The target is a DUF4364 family protein from an unclassified Butyrivibrio.

Target sequence: MSSQYLTLYKMIVLYMLRRSEGRLSKAQIYDFILEKEYTNFLTLQEVFSELADSDLITEKSEGNRTYLKMTDAGAETLEFFGNRVNPSIKDEIDEFFKENGMKMRDETAIGAYYKKTGENEYTVYLSATEGGSSLIDISIPVWTEEAAMAVCENWKKKNSSVYRFLLTELM

Starting binder sequence: SEEERLIEEFKELLKKKLKELGEEVEEIEISQDDKGHWEARIRDPDGEVLIQIYAEVTDVNRFFYEVFENV

Computed backbone of the complex, before any changes:
Amino acid sequence: MSSQYLTLYKMIVLYMLRRSEGRLSKAQIYDFILEKEYTNFLTLQEVFSELADSDLITEKSEGNRTYLKMTDAGAETLEFFGNRVNPSIKDEIDEFFKENGMKMRDETAIGAYYKKTGENEYTVYLSATEGGSSLIDISIPVWTEEAAMAVCENWKKKNSSVYRFLLTELM
Amino acid sequence: SEEERLIEEFKELLKKKLKELGEEVEEIEISQDDKGHWEARIRDPDGEVLIQIYAEVTDVNRFFYEVFENV
């Protein structure tokens, strides 16, 4: 309900997509909107869902990122309702694209997760990103949850040295 | 608290997504470690861990994004 409430955030997302000169990831949109405290994850997820359900955006997964693109219908909708985005918000969006382009974060972020992928198989997914860009993504199948936990725990501790080792050996 | 309410609402949203993906979920645990970094563990009705996710983030909303996009 409250689709009128969501209209502002839909227009903010569409405006960001128009101002991007290529594709824009969900992660970048979340980083901007959540950092500015415009709204929370739950509201923004509902916004993305409704935009997709209305064919105003499309999603494409590449690696560990989901990228968004505005459709022609999305562009028309933005022209019709875009004045609901007040000038100060538009200025913040414009500044974001002027200064940073695709980058929102300066820090390295570490992720580790595992999923049950078979009766006696878990797959571990390890990641490191820097400034919004992937440094490395690793996928390792293991045979027990205990092994999966150990891999994740060691990644938390050893990610820098593992990454440096791989670069040294492969470059 | 507002954070606790957001966590419970996120768990409901996550259960819906997992059901659409064909997974039955009994329990979702969400907690922080000593450094304030978030972790989630998702179990099926048999008690087996389907997914366990750790992210080096302190903002719960950003953690929700990480979980939601990786399940």
């Amino acid at each position: 309900m409250s689709s009128q409430y969501l209209t502002l955030y839909k227009m903010i997302v569409l405006y960001m997509l128009r101002r991007s000169e290529g594709r824009l990831s969900k992660a970048q949109i979340y980083d901007f909107i959540l950092e500015k405290e415009y709204t929370n994850f739950l509201t923004l997820q509902e916004v993305f869902s409704e935009l997709a359900d209305s064919d105003l955006i499309t999603e494409k997964s590449e690696g560990n990122r989901t990228y968004l693109k505005m459709t022609d219908a999305g562009a028309e909708t933005l022209e019709f309702f875009g004045n609901r985005v007040n000038p100060s918000i538009k200025d913040e969006i414009d500044e974001f694209f002027k200064e940073n382009g695709m980058k929102m974060r300066d820090e390295t972020a570490i992720g580790a997760y595992y999923k049950k992928t078979g009766e006696n198989e878990y797959t571990v997914y390890l990641s490191a990103t820097e400034g919004g860009s992937s440094l490395i993504d690793i996928s390792i199948p293991v045979w027990t949850e205990e092994a999966a936990m150990a891999v994740c725990e060691n990644w938390k501790k050893k990610n820098s040295s593992v990454y440096r080792f791989l670069l040294t050996e492969l470059m | 608290s507002e954070e606790e309410r957001l966590i419970e609402e996120f768990k409901e949203l996550l259960k819906k997504k997992l059901k659409e993906l064909g997974e039955e979920v009994e329990e979702i645990e969400i907690s922080q470690d000593d450094k304030g970094h978030w972790e989630a563990r998702i179990r099926d009705p048999d008690g087996e861990v389907l997914i366990q996710i750790y992210a080096e983030v302190t903002d719960v909303n950003r953690f929700f994004y990480e979980v939601f996009e990786n399940v």

All structures and binding outcomes described here were computed from models of the complex, and none was measured.

## Round 1: E56→P + R62→Q

E56→P + R62→Q was expected to weaken binding. The binder's E56 had rested against target I110 from a loop, while R62, in its second helix, had only grazed target D31 and L34. The variant could not be placed reliably on the target. Proline may have constrained the loop unfavorably, but the two effects could not be separated, and the starting design was kept.

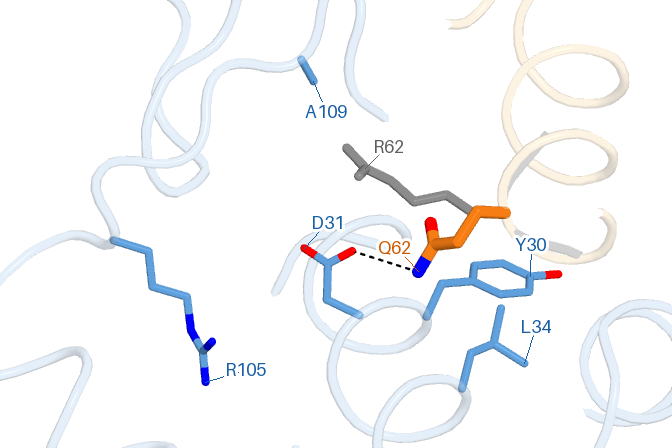
R62→Q near target D31, L34 and R105, with the old side chain in gray, the new one in orange and target residues in blue. Only one of the repeated predictions is pictured each time, with dashes for its possible hydrogen bonds; the discussion ignores those that don't recur across predictions.

## Round 2: V49→I

For V49→I, the predicted consequence for complex formation was essentially no difference. In the loop before the binder's third strand, both valine and isoleucine lay against target Y114 and E145. The extra carbon found no new partner, and valine stayed.

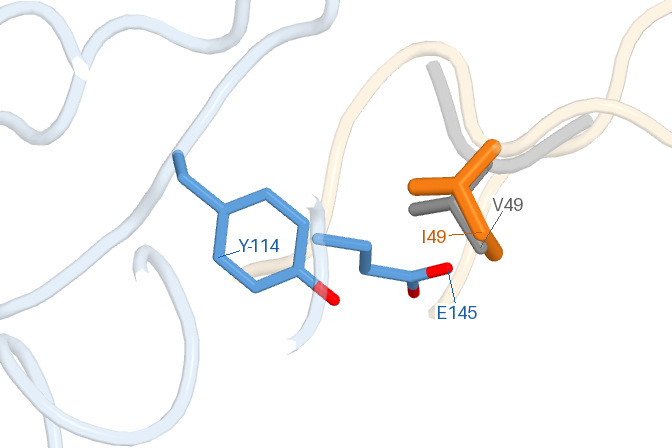
V49→I beside target Y114 and E145.

## Round 3: E9→Q

The E9→Q variant's engagement with the target likely remained steady. Glutamine leaned on target L42 from the binder's first helix just as glutamate had, suggesting that the negative charge mattered little to this contact. The replacement was not carried forward.

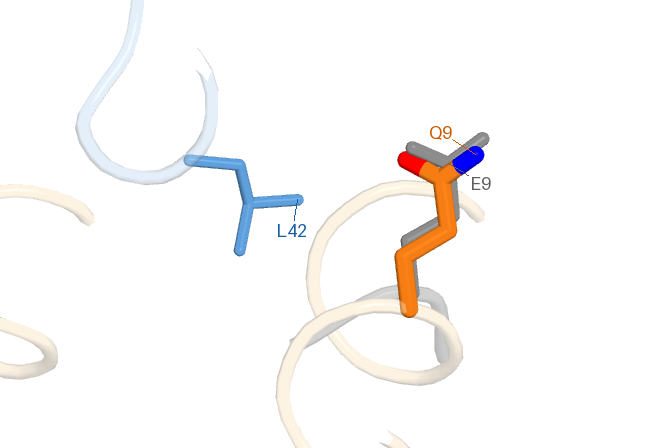
E9→Q next to target L42.

## Round 4: I53→Y + Y65→A + E69→R

I53→Y + Y65→A + E69→R was expected to weaken binding. On the binder's third strand, I53 had touched target Y113. In the second helix, Y65 had covered target K26, A27, Y30 and F41, and E69 had formed a salt bridge with K26.

No trustworthy arrangement of the complex emerged. Removing a large ring and putting a positive charge near a lysine were both plausible costs, though neither was tested alone. All three replacements were dropped.

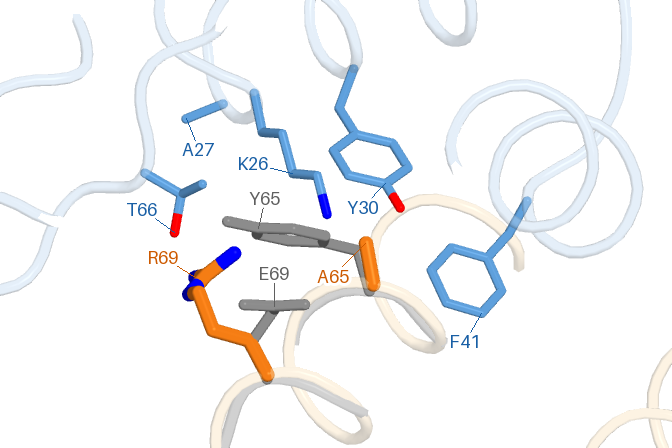
Y65→A + E69→R with target K26, A27, Y30, F41 and T66.

## Round 5: Y54→W

Y54→W brought a large predicted gain in complex formation. The binder's Y54 sat on the third strand, which paired with a target strand through backbone hydrogen bonds. Tryptophan preserved the backbone bond to target A112 and the contact with K156, and also reached I110 and G111.

Glycine has no side chain, so G111 probably left a patch open for the broader ring to cover. This became the best design so far.

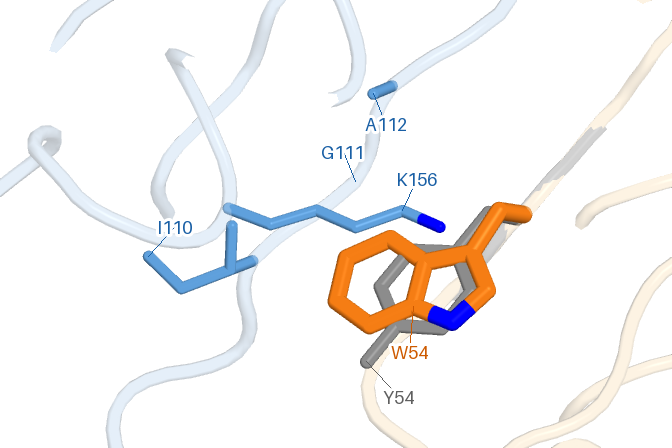
Y54→W among target I110, G111, A112 and K156.

## Round 6: Q52→Y + F68→Y

With Q52→Y + F68→Y, engagement with the target likely intensified. At binder position 52, tyrosine retained glutamine's backbone bond and contact with target Y114. It also reached M149 and C152 on a target helix and hydrogen-bonded to K156, a good use of a ring with a polar tip.

In the binder's second helix, Y68 met target F41 and Q45 as phenylalanine had, and nearby V71 gained a backbone hydrogen bond to target K115. The contacts pointed toward Y52 as the contributor, but it was not isolated. Both replacements joined the best design so far.

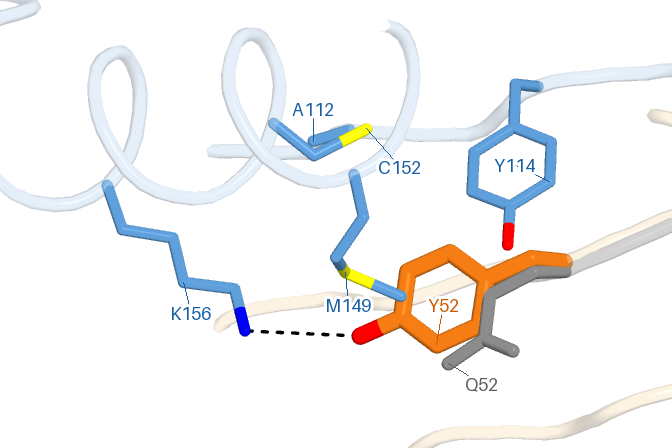
Q52→Y near target Y114, M149, C152 and K156.

## Round 7: I53→N + Y65→M + N70→M

I53→N + Y65→M + N70→M was expected to weaken binding greatly. The binder's N53 lost isoleucine's contact with target Y113. M70 gave up asparagine's hydrogen bonds to Y113 and K115 and lay against target N64 and G111 instead, while M65 kept tyrosine's partners.

The whole binder shifted, making some new contacts but breaking the salt bridge between its E48 and target K116. Losing the hold around Y113 may have let it slide. The variant was set aside.

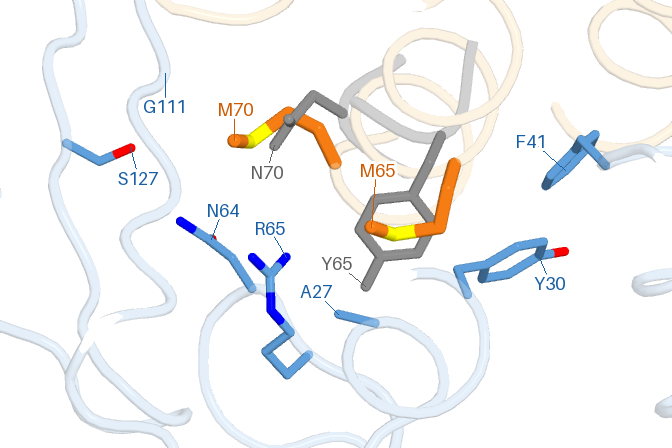
Y65→M + N70→M with target A27, Y30, F41, N64 and G111.

## Round 8: L50→Y + I51→M

L50→Y + I51→M made no appreciable difference to predicted complex formation. Binder position 50 held target K116 through a backbone hydrogen bond, which tyrosine could make as well as leucine. Next along the strand, the longer methionine added target Y113 to isoleucine's contact with K115, without an evident benefit for the pair. Neither replacement was kept from this round.

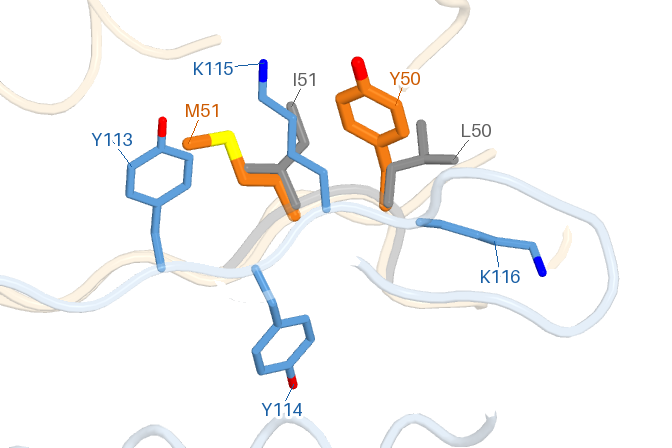
L50→Y + I51→M along target Y113, Y114, K115 and K116.

## Round 9: I51→M + D59→N + R62→L

The I51→M + D59→N + R62→L variant likely engaged the target more strongly. The binder's M51 again reached target Y113. In the loop before the second helix, D59 had lacked a steady partner, whereas N59, whose amide can donate a hydrogen bond, bonded to the backbone of target L34.

The binder's R62 had by now formed a salt bridge with target D31, but it also sat near the positive R105. Leucine traded both interactions for a hydrophobic contact with L34. Elsewhere, binder E56 gained a side-chain hydrogen bond to the backbone of target I110.

Round 8 hinted that M51 was not the main cause, though no replacement could be credited individually. All three entered the best design so far.

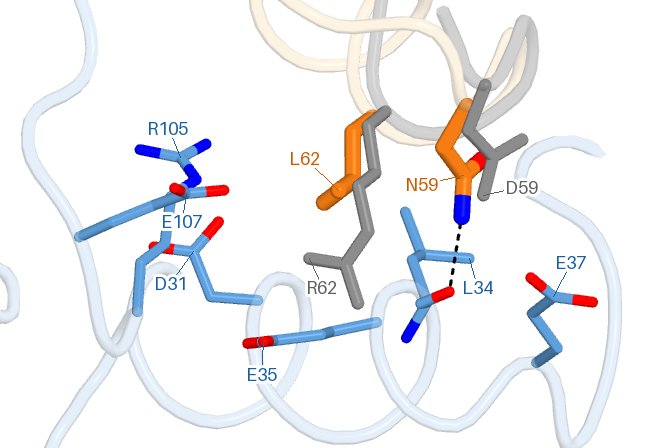
R62→L + D59→N near target D31, L34, E35 and R105.

## Round 10: E56→P + Y65→A + Y68→F

E56→P + Y65→A + Y68→F was expected to weaken binding sharply. The binder's P56 still touched target I110 but lost glutamate's hydrogen bonds to it, consistent with proline having neither a backbone NH nor a polar side chain. A65 no longer reached target A27, while F68 kept the same neighbors as tyrosine.

The binder's W54 also slipped off target G111, and its N70 lost a hydrogen bond to Y113. The damage could not be assigned to one replacement, and none was retained.

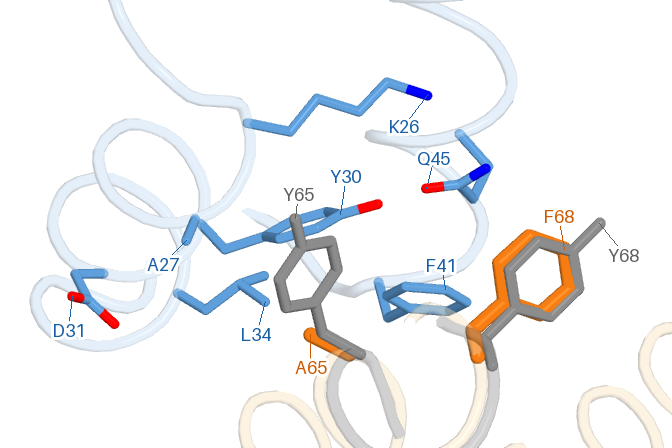
Y65→A + Y68→F with target A27, Y30, F41 and Q45.

## Round 11: E9→I + V49→H + Y68→H

For E9→I + V49→H + Y68→H, the predicted consequence was a large loss in complex formation. Beforehand, the binder's E9 had touched target L42, V49 had touched E145, and Y68 had lain against F41 and Q45. The variant's position on the target was too uncertain for its contacts to explain the result, and the best design so far stood.

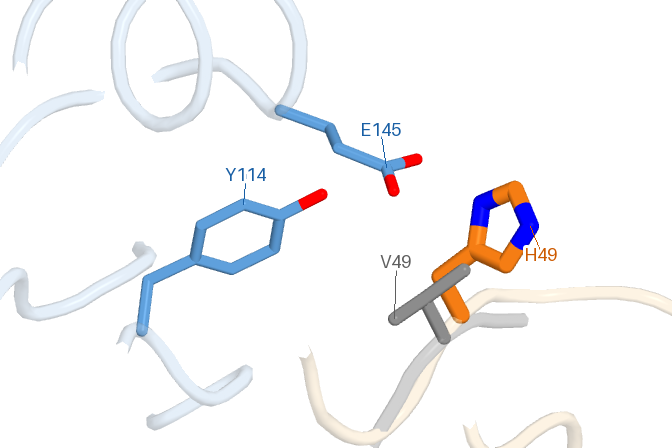
V49→H beside target Y114 and E145.

## Round 12: E56→R

The E56→R variant's engagement with the target likely faded a great deal. Arginine preserved the binder loop's backbone pairing and contact with target I110, but its side chain bonded to the backbone of T108 instead of I110.

Glutamate accepts hydrogen bonds and arginine donates them, so this spot may need an acceptor. That would also fit the poor predictions for both proline-containing variants. E56 stayed.

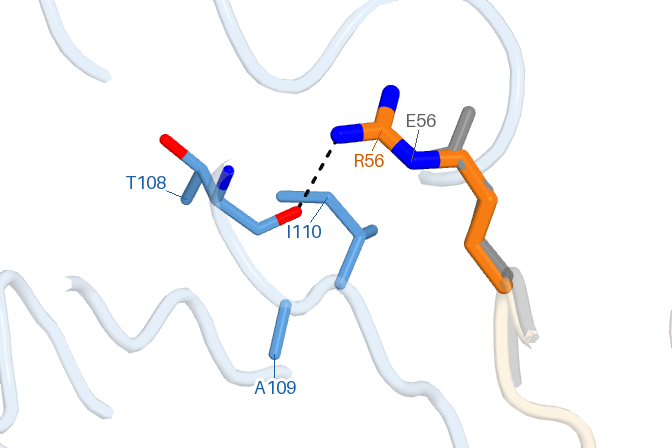
E56→R alongside target T108, A109 and I110.

## Round 13: F10→Y + L62→F

F10→Y + L62→F was expected to weaken binding substantially. In the binder's first helix, F10 had nestled against target F41 and L42, but Y10 left them and merely brushed L34. F62 moved from leucine's partner, target L34, to A27. The binder's L6 and E9 also lost their contacts, as did E56 its side-chain hydrogen bond.

A hydroxyl on a hydrophobic patch, a bulkier residue at 62, or both may have unsettled the helices. The pair was discarded.

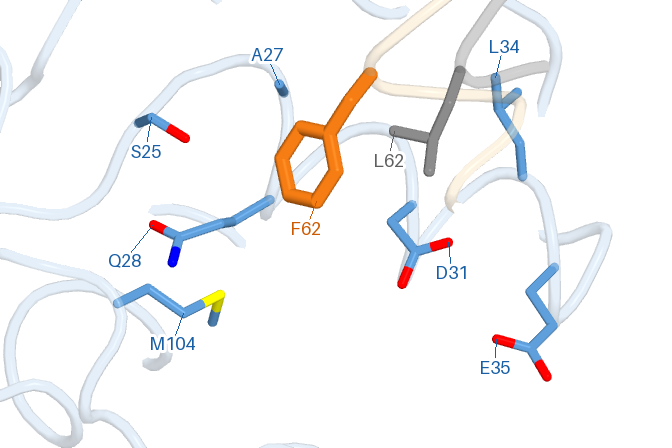
L62→F near target A27, D31 and L34.

## Round 14: N61→Q

N61→Q produced a predicted loss in complex formation. From the binder's second helix, glutamine still touched target L34 and N40 and hydrogen-bonded to the backbone of F41, but it no longer fitted against F41 as asparagine had. Although binder L13 picked up target L42, the shorter amide seemed to suit the site better, and N61 remained.

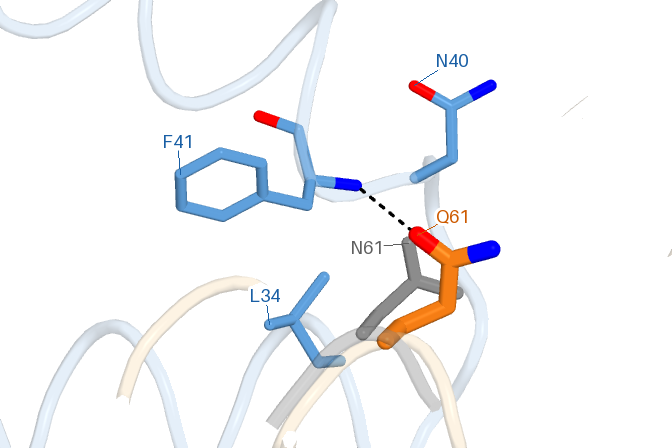
N61→Q among target L34, N40 and F41.

## Round 15: L6→Q + E48→Q + A55→K

With L6→Q + E48→Q + A55→K, engagement with the target likely diminished. The binder's Q6 kept leucine's contact with target N40, and K55, like alanine, only skimmed the target strand around I110 and G111. In the loop at binder position 48, the salt bridge to target K116 became a neutral hydrogen bond. That lost charge attraction was a plausible but unconfirmed cause, and the replacements were not adopted.

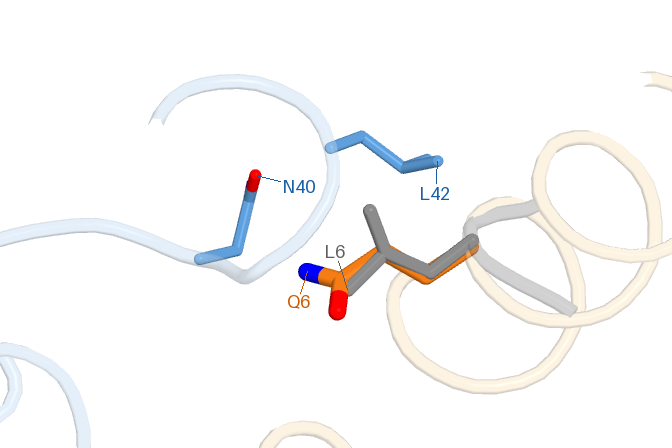
L6→Q next to target N40 and L42.

## Round 16: L62→Y

L62→Y was expected to weaken binding. The binder's tyrosine kept leucine's contact with target L34, reached R105 and hydrogen-bonded to D31. However, binder N59 and E56 lost their side-chain bonds to the target backbone at L34 and I110. The E56 bond had also vanished in the variant carrying F62, so a ring here may gain local contacts at its neighbors' expense. Leucine stayed.

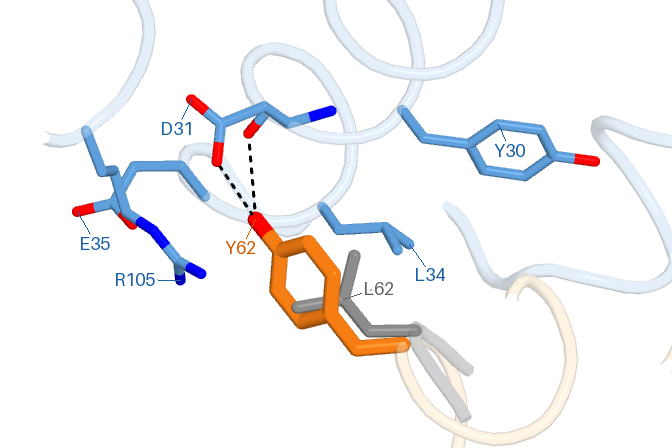
L62→Y with target D31, L34 and R105.

## The best design and what the target wants

The best design overall came from round 9 and carried I51→M + Q52→Y + Y54→W + D59→N + R62→L + F68→Y. Its modelled interface was confident, and it was predicted to bind far better than the starting design.

Final binder sequence: SEEERLIEEFKELLKKKLKELGEEVEEIEISQDDKGHWEARIRDPDGEVLMYIWAEVTNVNLFFYEVYENV

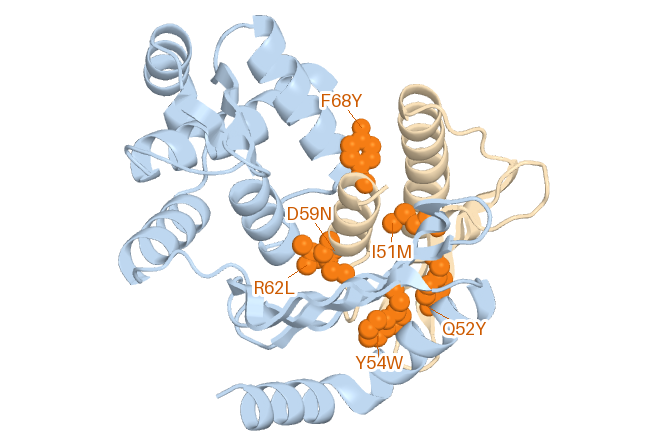
The whole final complex, with the target in pale blue, the binder in pale orange and side chains that differ from the start as orange spheres.

The predictions favored a binder whose residues 50 to 56 paired backbone to backbone with the target strand from I110 to K116. Tryptophan at binder position 54, over target G111, was the clearest single gain, and glutamate at 56 appeared well suited to accepting a bond from I110. Variants tested in combination also supported tyrosine at 52, a hydrophobic residue at 53, an acid at 48 facing target K116, and asparagine at 70 beside target Y113.

On the binder's helices, the predictions favored aromatics at 10, 64, 65 and 68 around target F41, although 64 was never varied. Near target L34, they favored compact side chains: asparagine at 59 and 61, and leucine at 62. Conservative replacements at binder positions 9 and 49 made little difference.

The models argued most directly against arginine at 56, glutamine at 61 and tyrosine at 62. Proline at 56, tyrosine at 10, phenylalanine at 62 and loss of the ring at 65 also looked risky, though each was tried only alongside other replacements.